User: What surface does this nanobody cover on its target, a RimJ/RimL family N-acetyltransferase from Niveibacterium?

Target: MLTAPPPKLQLEPLAAHHAAPFWPHAQDAALYAYVPIEQPESEVAVAAWFARLAAGAPAALQEEWLNWAVVLPTEDAVAGIVQATVVPDGEAELAYLIAPAFWQRGIGYHAVRMMIDWLWRERAVTTLRAVADTRNLRSQQLLERLGFVLAGEVPSSIRGEPSIDRVYAGHVRGVQRVA

Starting nanobody: QVQLQESGGGLVQPGSSLRLSCAASGFDISLVYMHWVRQAPGKGPEWVSIITAALGTTNYATSVKGRFSISRDNPSKTLYLQMNSLRPEDSAVYYCARRNPWRDTYDFSLGLFGYRGQGTQVTVSS

Predicted structure:
């Protein structure tokens, strides 16, 4: 009796129109506590933010930015976003942002697993990394449940305040076996 | 307080070589993707090179590919940029950097590479 049934969710390529179903949940300040993202002031600001992400990485960086909305069709809601930065030779750095209304429901775990499977199949990504603020126990626990291993800590900052990121290393085979 | 400290710049003639160093204190540079970024007077910042964390894969901007080489020495927590066949257009302040999260920044502004040192000046003058 390890798991509840998987949540019914879809990953859609991120677009500005995802802002409307996300906005009711994007207003919870706890969403931004441990990430260096300024809380959007309006649905229009969310739409602009999603449009910027959807535009992708600057070509000069020679990397690919992938972004998905976490869509809950039966609730007419967007729970958050999952992101990957793909670099040459099969590595990706992952990020995710799930609104507090959707915590404790397996949604973040399942969404990140779906993204990792997609990255393996569509981009041959096998080597993964992610960071979580040392105070963000929920994110750390999600990564550990996904089979990521703590590799160390690095200094960072959030809106001008010093912080520490925990760096987690993962491999697509470890994540697929946990499933 | 953690610092990245660049050194090794100078005034050189075209065709010369320089080796830039970036000393990290307080963290293991093999845990993150490390970058070199440069900024010439009157221009925006320009990405130069990356070395990835896990695999140590390197890549370069087209303007420097074949002339520059990024490397790291993990025990000494030091990142390097070997610059060969220097040209006047390579003149800039060079920064080693860890990139800020990409979620809200899309250009080469120093905000994208906000976790960086104070830089070291390279001047290539005929």
């Amino acid at each position: 009796m390890l798991t509840a049934p998987p949540p019914k969710l879809q990953l859609e390529p991120l677009a500005a129109h995802h802002a409307a179903p996300f906005w009711p949940h994007a207003q919870d300040a706890a969403l931004y506590a441990y990430v260096p993202i300024e809380q959007p002031e309006s649905e229009v600001a969310v739409a602009a933010w999603f449009a910027r992400l959807a535009a992708g990485a600057p070509a000069a960086l020679q990397e690919e930015w992938l972004n998905w909305a976490v869509v809950l069709p039966t609730e007419d809601a967007v729970a958050g976003i999952v992101q990957a930065t793909v670099v040459p030779d099969g590595e990706a750095e992952l990020a995710y942002l799930i609104a507090p209304a959707f915590w404790q429901r397996g949604i973040g775990y399942h969404a990140v697993r779906m993204m990792i499977d997609w990255l393996w199949r569509e981009r041959a990504v096998t080597t993964l990394r992610a960071v979580a603020d040392t105070r963000n126990l929920r994110s750390q626990q999600l990564l550990e449940r996904l089979g990521f291993v703590l590799a160390g800590e690095v200094p960072s900052s959030i809106r001008g305040e010093p912080s520490i990121d925990r760096v987690y290393a993962g491999h697509v085979r470890g994540v697929q076996r946990v499933a | 307080q953690v610092q990245l400290q660049e050194s090794g710049g100078g005034l050189v003639q075209p065709g010369s070589s320089l080796r830039l160093s970036c000393a990290a204190s307080g963290f293991d540079i093999s845990l993150v993707y490390m970058h070199w970024v440069r900024q010439a007077p009157g221009k925006g910042p320009e990405w130069v090179s990356i070395i990835t964390a896990a695999l140590g894969t390197t890549n370069y901007a087209t303007s420097v590919k074949g002339r520059f080489s990024i490397s790291r020495d993990n025990p000494s927590k030091t990142l390097y940029l070997q610059m060969n066949s220097l040209r006047p257009e390579d003149s800039a302040v060079y920064y080693c950097a860890r990139r800020n999260p990409w979620r809200d920044t899309y250009d080469f502004s120093l905000g994208l590479f906000g976790y960086r040192g104070q830089g070291t000046q390279v001047t290539v003058s005929s």

Reply: It lies mostly across beta strands, with neighbouring loops and helices, where hydrophobic and charged side chains mingle. Every effect here is computed from a predicted structure, so neither is measured. Numbering runs sequentially along each chain and follows no antibody scheme.

User: Would you expect Y115R to loosen the binder's hold?

Reply: No, the predicted hold is about the same. In CDR3, tyrosine rests on target P155, whereas arginine hydrogen-bonds to neighbouring S156, and binder L112 picks up target W65. The trade seems even, and the starting design stays.

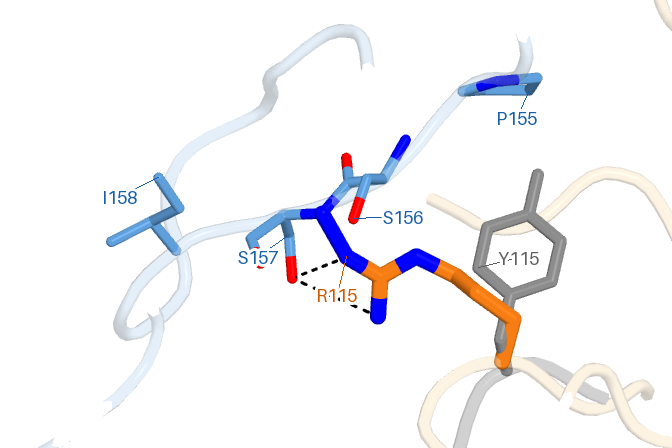
Y115R near target P155 and S156, with the old side chain gray, the new one orange and target residues blue. The close-ups each come from a single predicted structure, whose polar contacts are dashed; a bond that most other predictions lack is treated as absent in the text.

User: Does Y106T raise, lower or preserve binding?

Reply: It roughly preserves predicted binding and is not kept. The CDR3 tyrosine lies against target L53, while the shorter threonine finds no lasting partner, suggesting that this contact is dispensable.

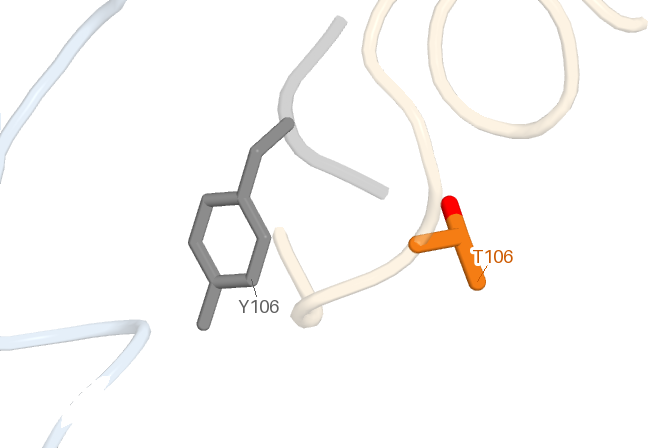
Y106T, with the old binder overlaid on the new pose and no target residue close enough to draw.

User: True or false: T57V/T105V makes a weaker binder.

Reply: False; predicted binding barely shifts, and neither mutation is kept. In CDR2, V57 sits against target D89 as the similarly shaped threonine does. CDR3 position 105 goes from grazing target W65 to grazing target R52.

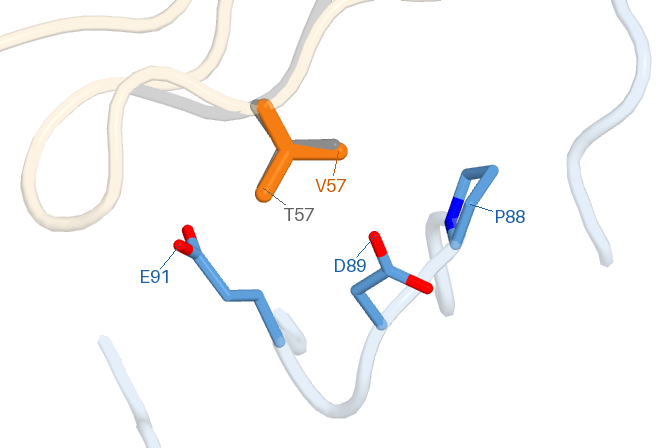
T57V beside target P88, D89 and E91.

User: Does L31H/R103Y reduce how well the binder holds on?

Reply: No, the modelled hold is essentially unaffected. In CDR1, H31 keeps the backbone hydrogen bond to target R129, adds a bond to the target's A151 backbone, and trades target V154 for V167. In CDR3, R103 touches target Q83, while tyrosine also reaches target L53 and W65 and bonds to the A84 backbone. The added contacts bring no net benefit, so the pair is dropped.

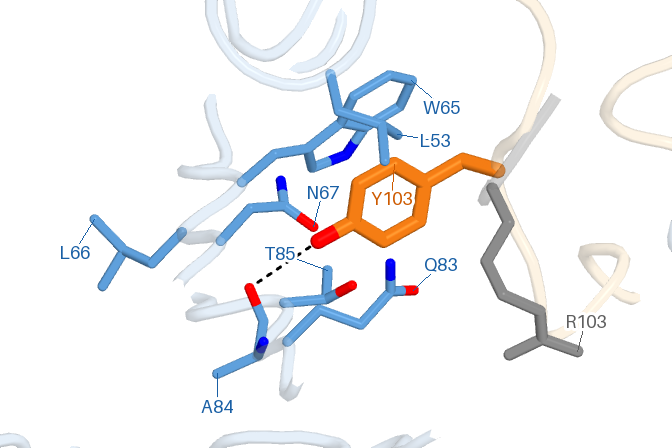
R103Y among target L53, W65, Q83 and A84.

User: Tell me plainly whether T57V alone helps or harms binding.

Reply: Neither, really, in the prediction. Both side chains lean on target D89, so threonine's hydroxyl appears to add little in the starting design, which remains the best so far.

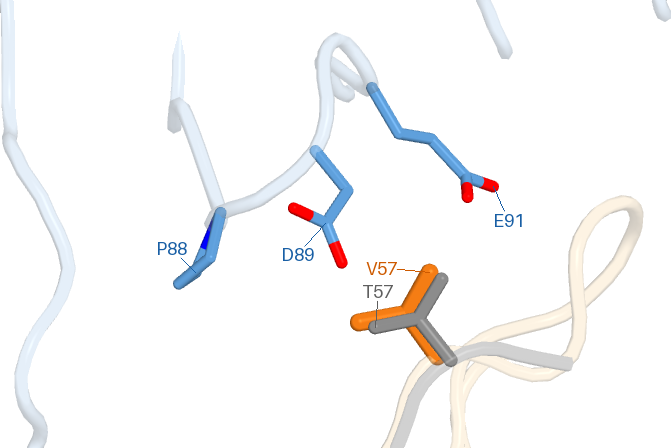
T57V alone, near target P88, D89 and E91.

User: Is the F108L variant better, worse or the same as the best design so far?

Reply: About the same in predicted binding, and it is not kept. The CDR3 phenylalanine covers target P58 and L61, whereas leucine makes no consistent contact. That hydrophobic patch seems to contribute little through this position.

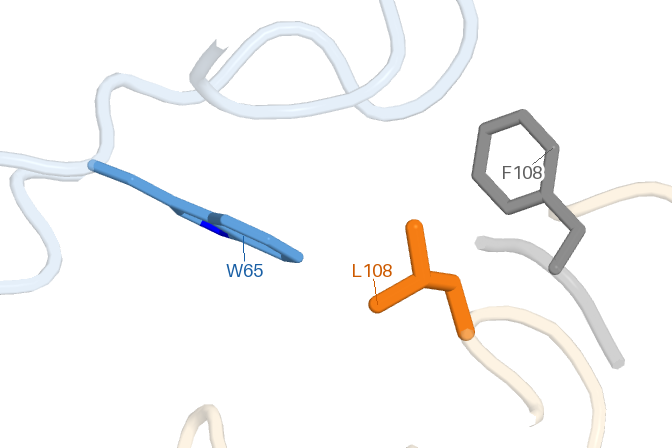
F108L near target W65, with the old binder overlaid on the new pose.

User: Would you expect L31R/P101I to loosen the hold?

Reply: Yes, it is predicted to loosen, so the pair is rejected. Binder R31 retains leucine's contacts with target R129, A151, G152 and V154 and adds a bond to the A151 backbone. In CDR3, I101 reaches target E93 and V131, where proline has no regular partner. These contacts do not explain the loss. A positive charge near target R129 or a loop lacking proline's stiffness could be responsible.

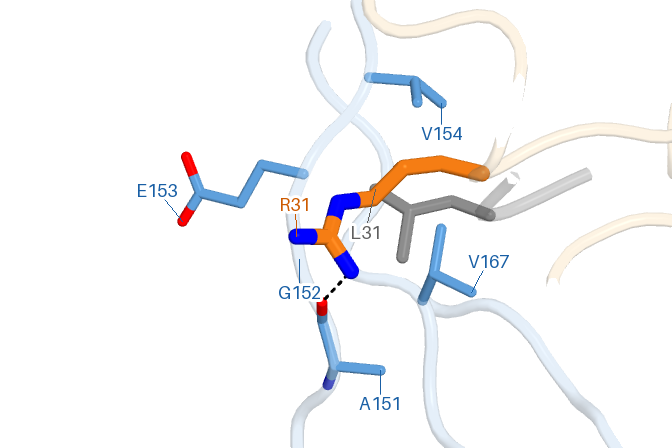
L31R beside target A151, G152 and V154.

User: Does L31K/T52H raise, lower or preserve binding?

Reply: It lowers predicted binding and is discarded. Binder K31 keeps the backbone bond to target R129 and bonds to the A151 backbone, but of leucine's packing partners only target V154 remains. In CDR2, H52 still touches target V87 but loses threonine's packing and hydrogen bond with target E91, while binder T57 gains a bond to target D89. Either mutation could carry the cost.

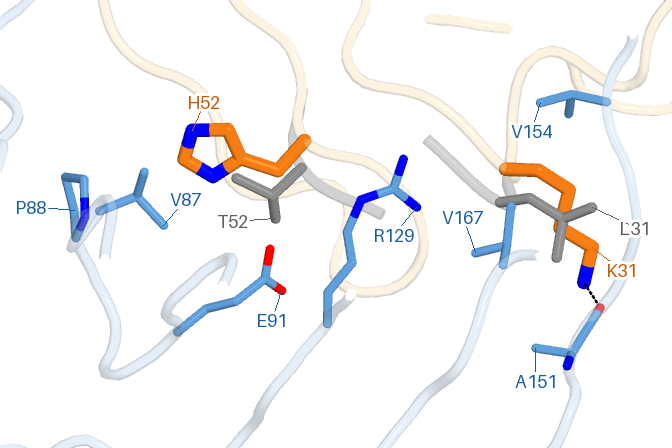
L31K/T52H with target V87, E91, R129, A151 and V154.

User: True or false: D107F weakens the binder.

Reply: False; computed binding hardly moves, so D107 stays. This CDR3 aspartate has no stable contact, while phenylalanine lies against target R52, as aromatic rings often do with arginine. Binder T57 gains a bond to target D89 and binder N59 settles against target Q62, but binder Y33 leaves target R129.

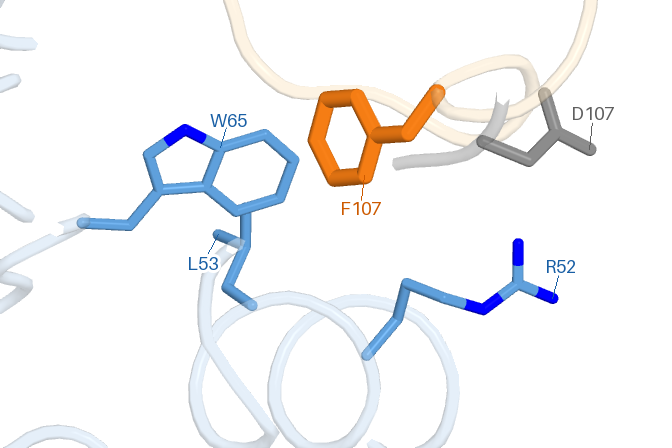
D107F near target R52, L53 and W65, with the old binder overlaid on the new pose.

User: Does Y33F reduce the hold?

Reply: No, the predicted hold is much the same, and the mutation is not kept. The CDR1 ring stays on target V87 and exchanges target R129 for E91 and E93, while binder T57 again bonds to target D89. The tyrosine hydroxyl seems optional here.

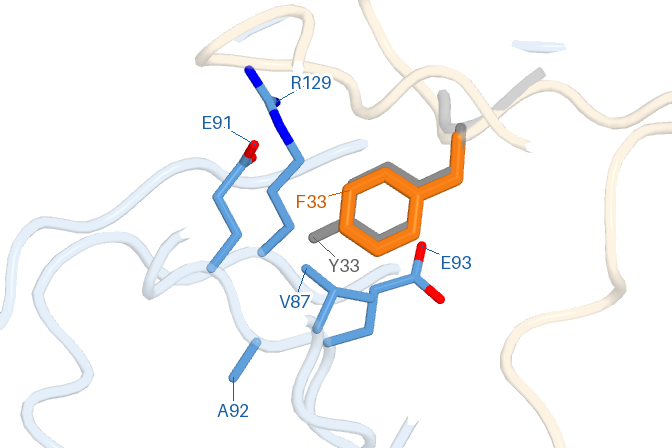
Y33F among target V87, E91, E93 and R129.

User: Tell me plainly whether T52I/R99L helps or harms.

Reply: Neither, by prediction, so the starting design stands. Binder I52 touches target V87 and P88 but gives up the bond to E91, and L99 in CDR3 loses arginine's salt bridge to target E63. Neighbours may compensate: binder R103 takes over that bridge, binder Y33 meets target E91, and binder T57 bonds to target D89. Losing the E91 bond is therefore not always costly.

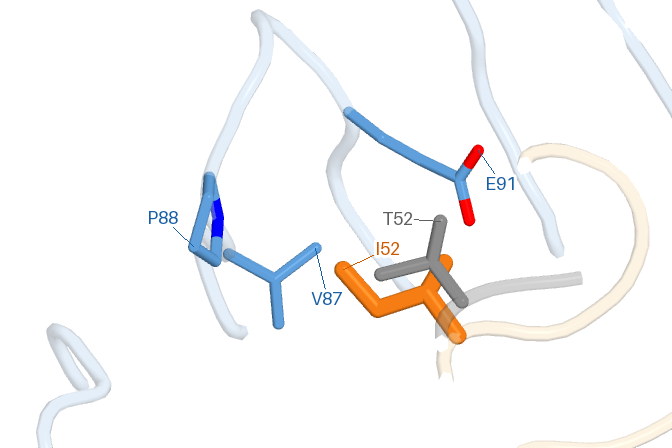
T52I beside target V87, P88 and E91.

User: Is V32Y better, worse or the same as the best design so far?

Reply: Far worse in predicted binding, and it is rejected. The CDR1 valine rests on target V154. Tyrosine also reaches target R129 and V167 and hydrogen-bonds to D165, but binder F27 loses target P155. The large ring probably crowds a site suited to a small side chain, disturbing the fit nearby.

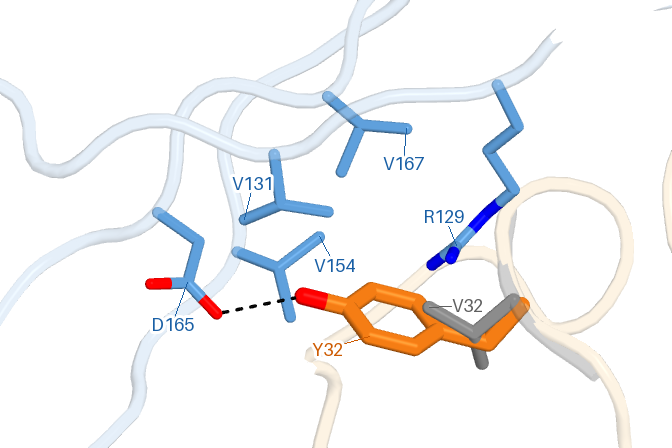
V32Y among target R129, V154, D165 and V167.

User: Would you expect Y106V/L112Q to loosen the hold?

Reply: No, the modelled hold is about unchanged, and neither CDR3 mutation is kept. Binder V106 loses tyrosine's contact with target L53 and only brushes R52, while position 112 skims target L61 either way. Both positions look peripheral.

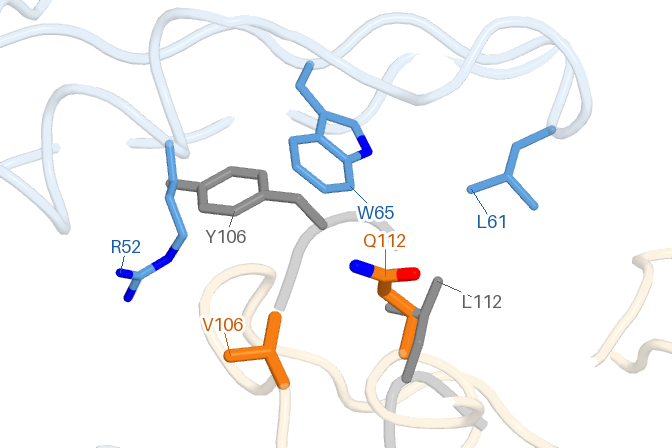
Y106V/L112Q near target R52, L61 and W65, with the old binder overlaid on the new pose.

User: Does L55K/D104P raise, lower or preserve binding?

Reply: It raises predicted binding, making this the best design so far, and both mutations carry forward. In CDR2, K55 keeps leucine's packing and backbone bond with target E91 and adds a hydrogen bond to the target's D89 backbone. In CDR3, D104 only grazes target P36, whereas proline rests on target Q83. Lysine plausibly suits the acidic patch, and proline may steady the loop, but their contributions cannot be separated.

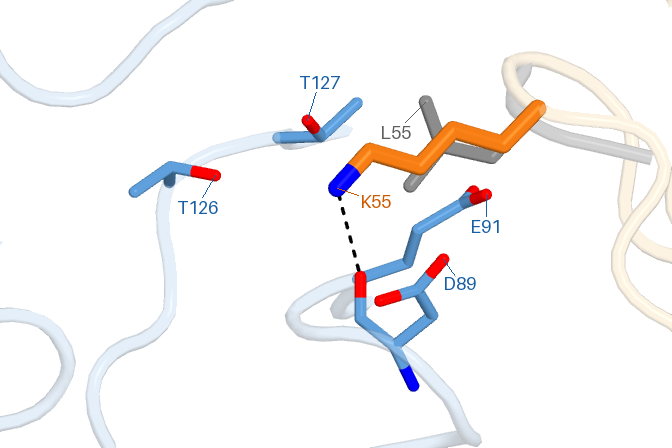
L55K near target D89, E91, T126 and T127.

User: True or false: adding L31N/R98K makes a weaker binder.

Reply: True, it is predicted to be far weaker, so the pair is dropped. Binder N31 bonds to the target's A151 backbone but loses leucine's packing on A151, G152 and V154 and its backbone bond to target R129. In CDR3, K98 keeps the salt bridge to target D165 but replaces arginine's bond to the P155 backbone with one to S156, touching V154 too. Binder R103 gains a bond to target Q83, and binder Y115 meets target P155. The lost leucine contacts are a plausible cause, though R98K may share the blame.

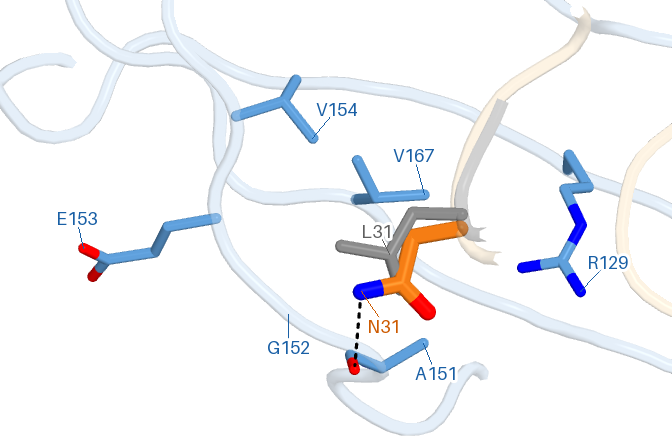
L31N beside target R129, A151, G152 and V154.

User: Does R103I reduce the hold?

Reply: No, the expected hold is about the same, so R103 stays. Arginine lies against target Q83, while isoleucine moves to the hydrophobic target residues L53 and W65. This position seems able to use either polar or nonpolar neighbours.

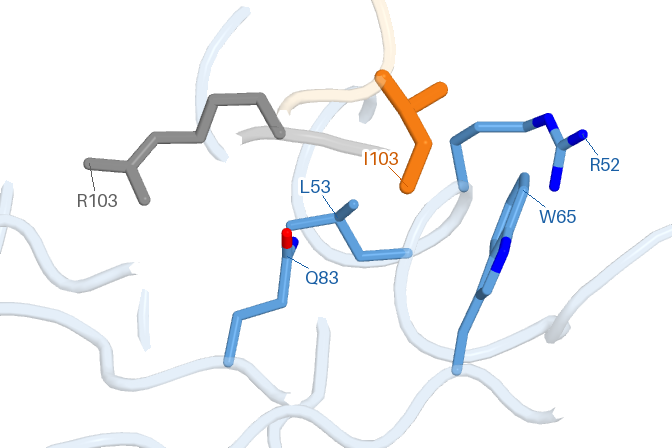
R103I near target L53, W65 and Q83, with the old binder overlaid on the new pose.

User: Tell me plainly whether T57S helps or harms.

Reply: It helps predicted binding and is kept. In the best design so far, T57 already touches and hydrogen-bonds to target D89, and serine does the same, so the contacts do not explain the gain. Shedding the methyl group may let the hydroxyl sit more comfortably.

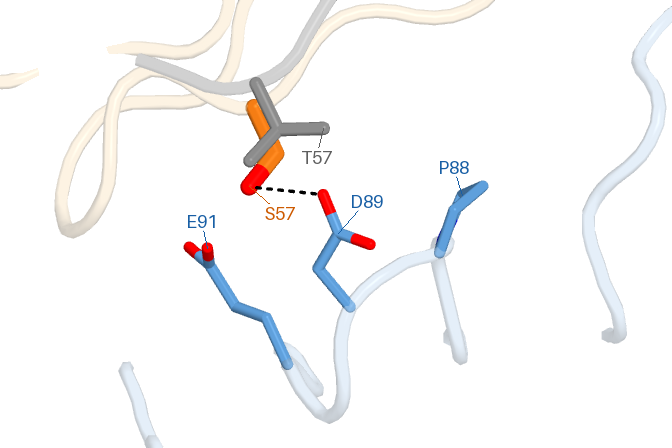
T57S beside target P88, D89 and E91.

User: Which design is best overall?

Reply: The L55K/T57S/D104P variant, which has a confidently modelled interface and is predicted to bind far better than the start.

Its sequence: QVQLQESGGGLVQPGSSLRLSCAASGFDISLVYMHWVRQAPGKGPEWVSIITAAKGSTNYATSVKGRFSISRDNPSKTLYLQMNSLRPEDSAVYYCARRNPWRPTYDFSLGLFGYRGQGTQVTVSS

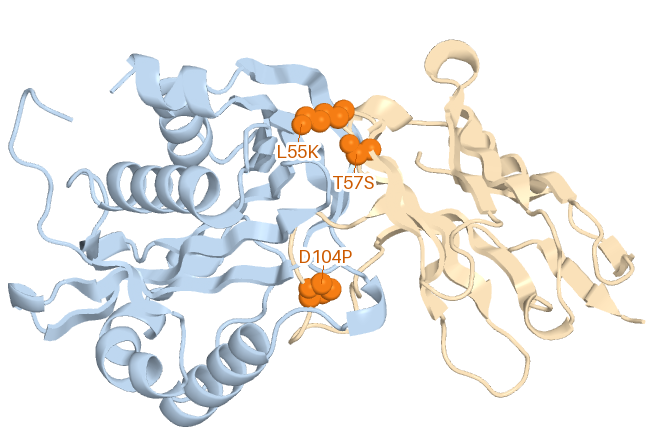
The whole final complex, with the target pale blue, the binder pale orange and the L55K/T57S/D104P side chains as orange spheres.

User: What does this target want from a binder?

Reply: The predictions favor hydrophobic cover over the target's A151 to P155 stretch, supplied by binder F27, L31 and a small V32, with R98 bonding to the target backbone. At the acidic patch around target D89 and E91, they favor serine at binder position 57 and lysine at 55, the latter seen only together with proline at 104. Binder Y33 and T52 cover target V87 alongside.

In the final model, the binder's framework also meets target A60 to Q62 through W47 and Y60, and binder W102 lies on target V35, P36 and A95, though no variant tests these positions. Binder positions 103, 106, 107, 108 and 115 tolerate the substitutions tried without predicted gain.

The predictions argue most directly against a bulky ring at binder position 32. They also disfavor L31R/P101I, L31K/T52H and especially L31N/R98K. Leucine is thus the safer choice at 31, although histidine is tolerated alongside R103Y and no variant changes that position alone. Extra contacts are no reason in themselves to disturb this closely fitted part of CDR1.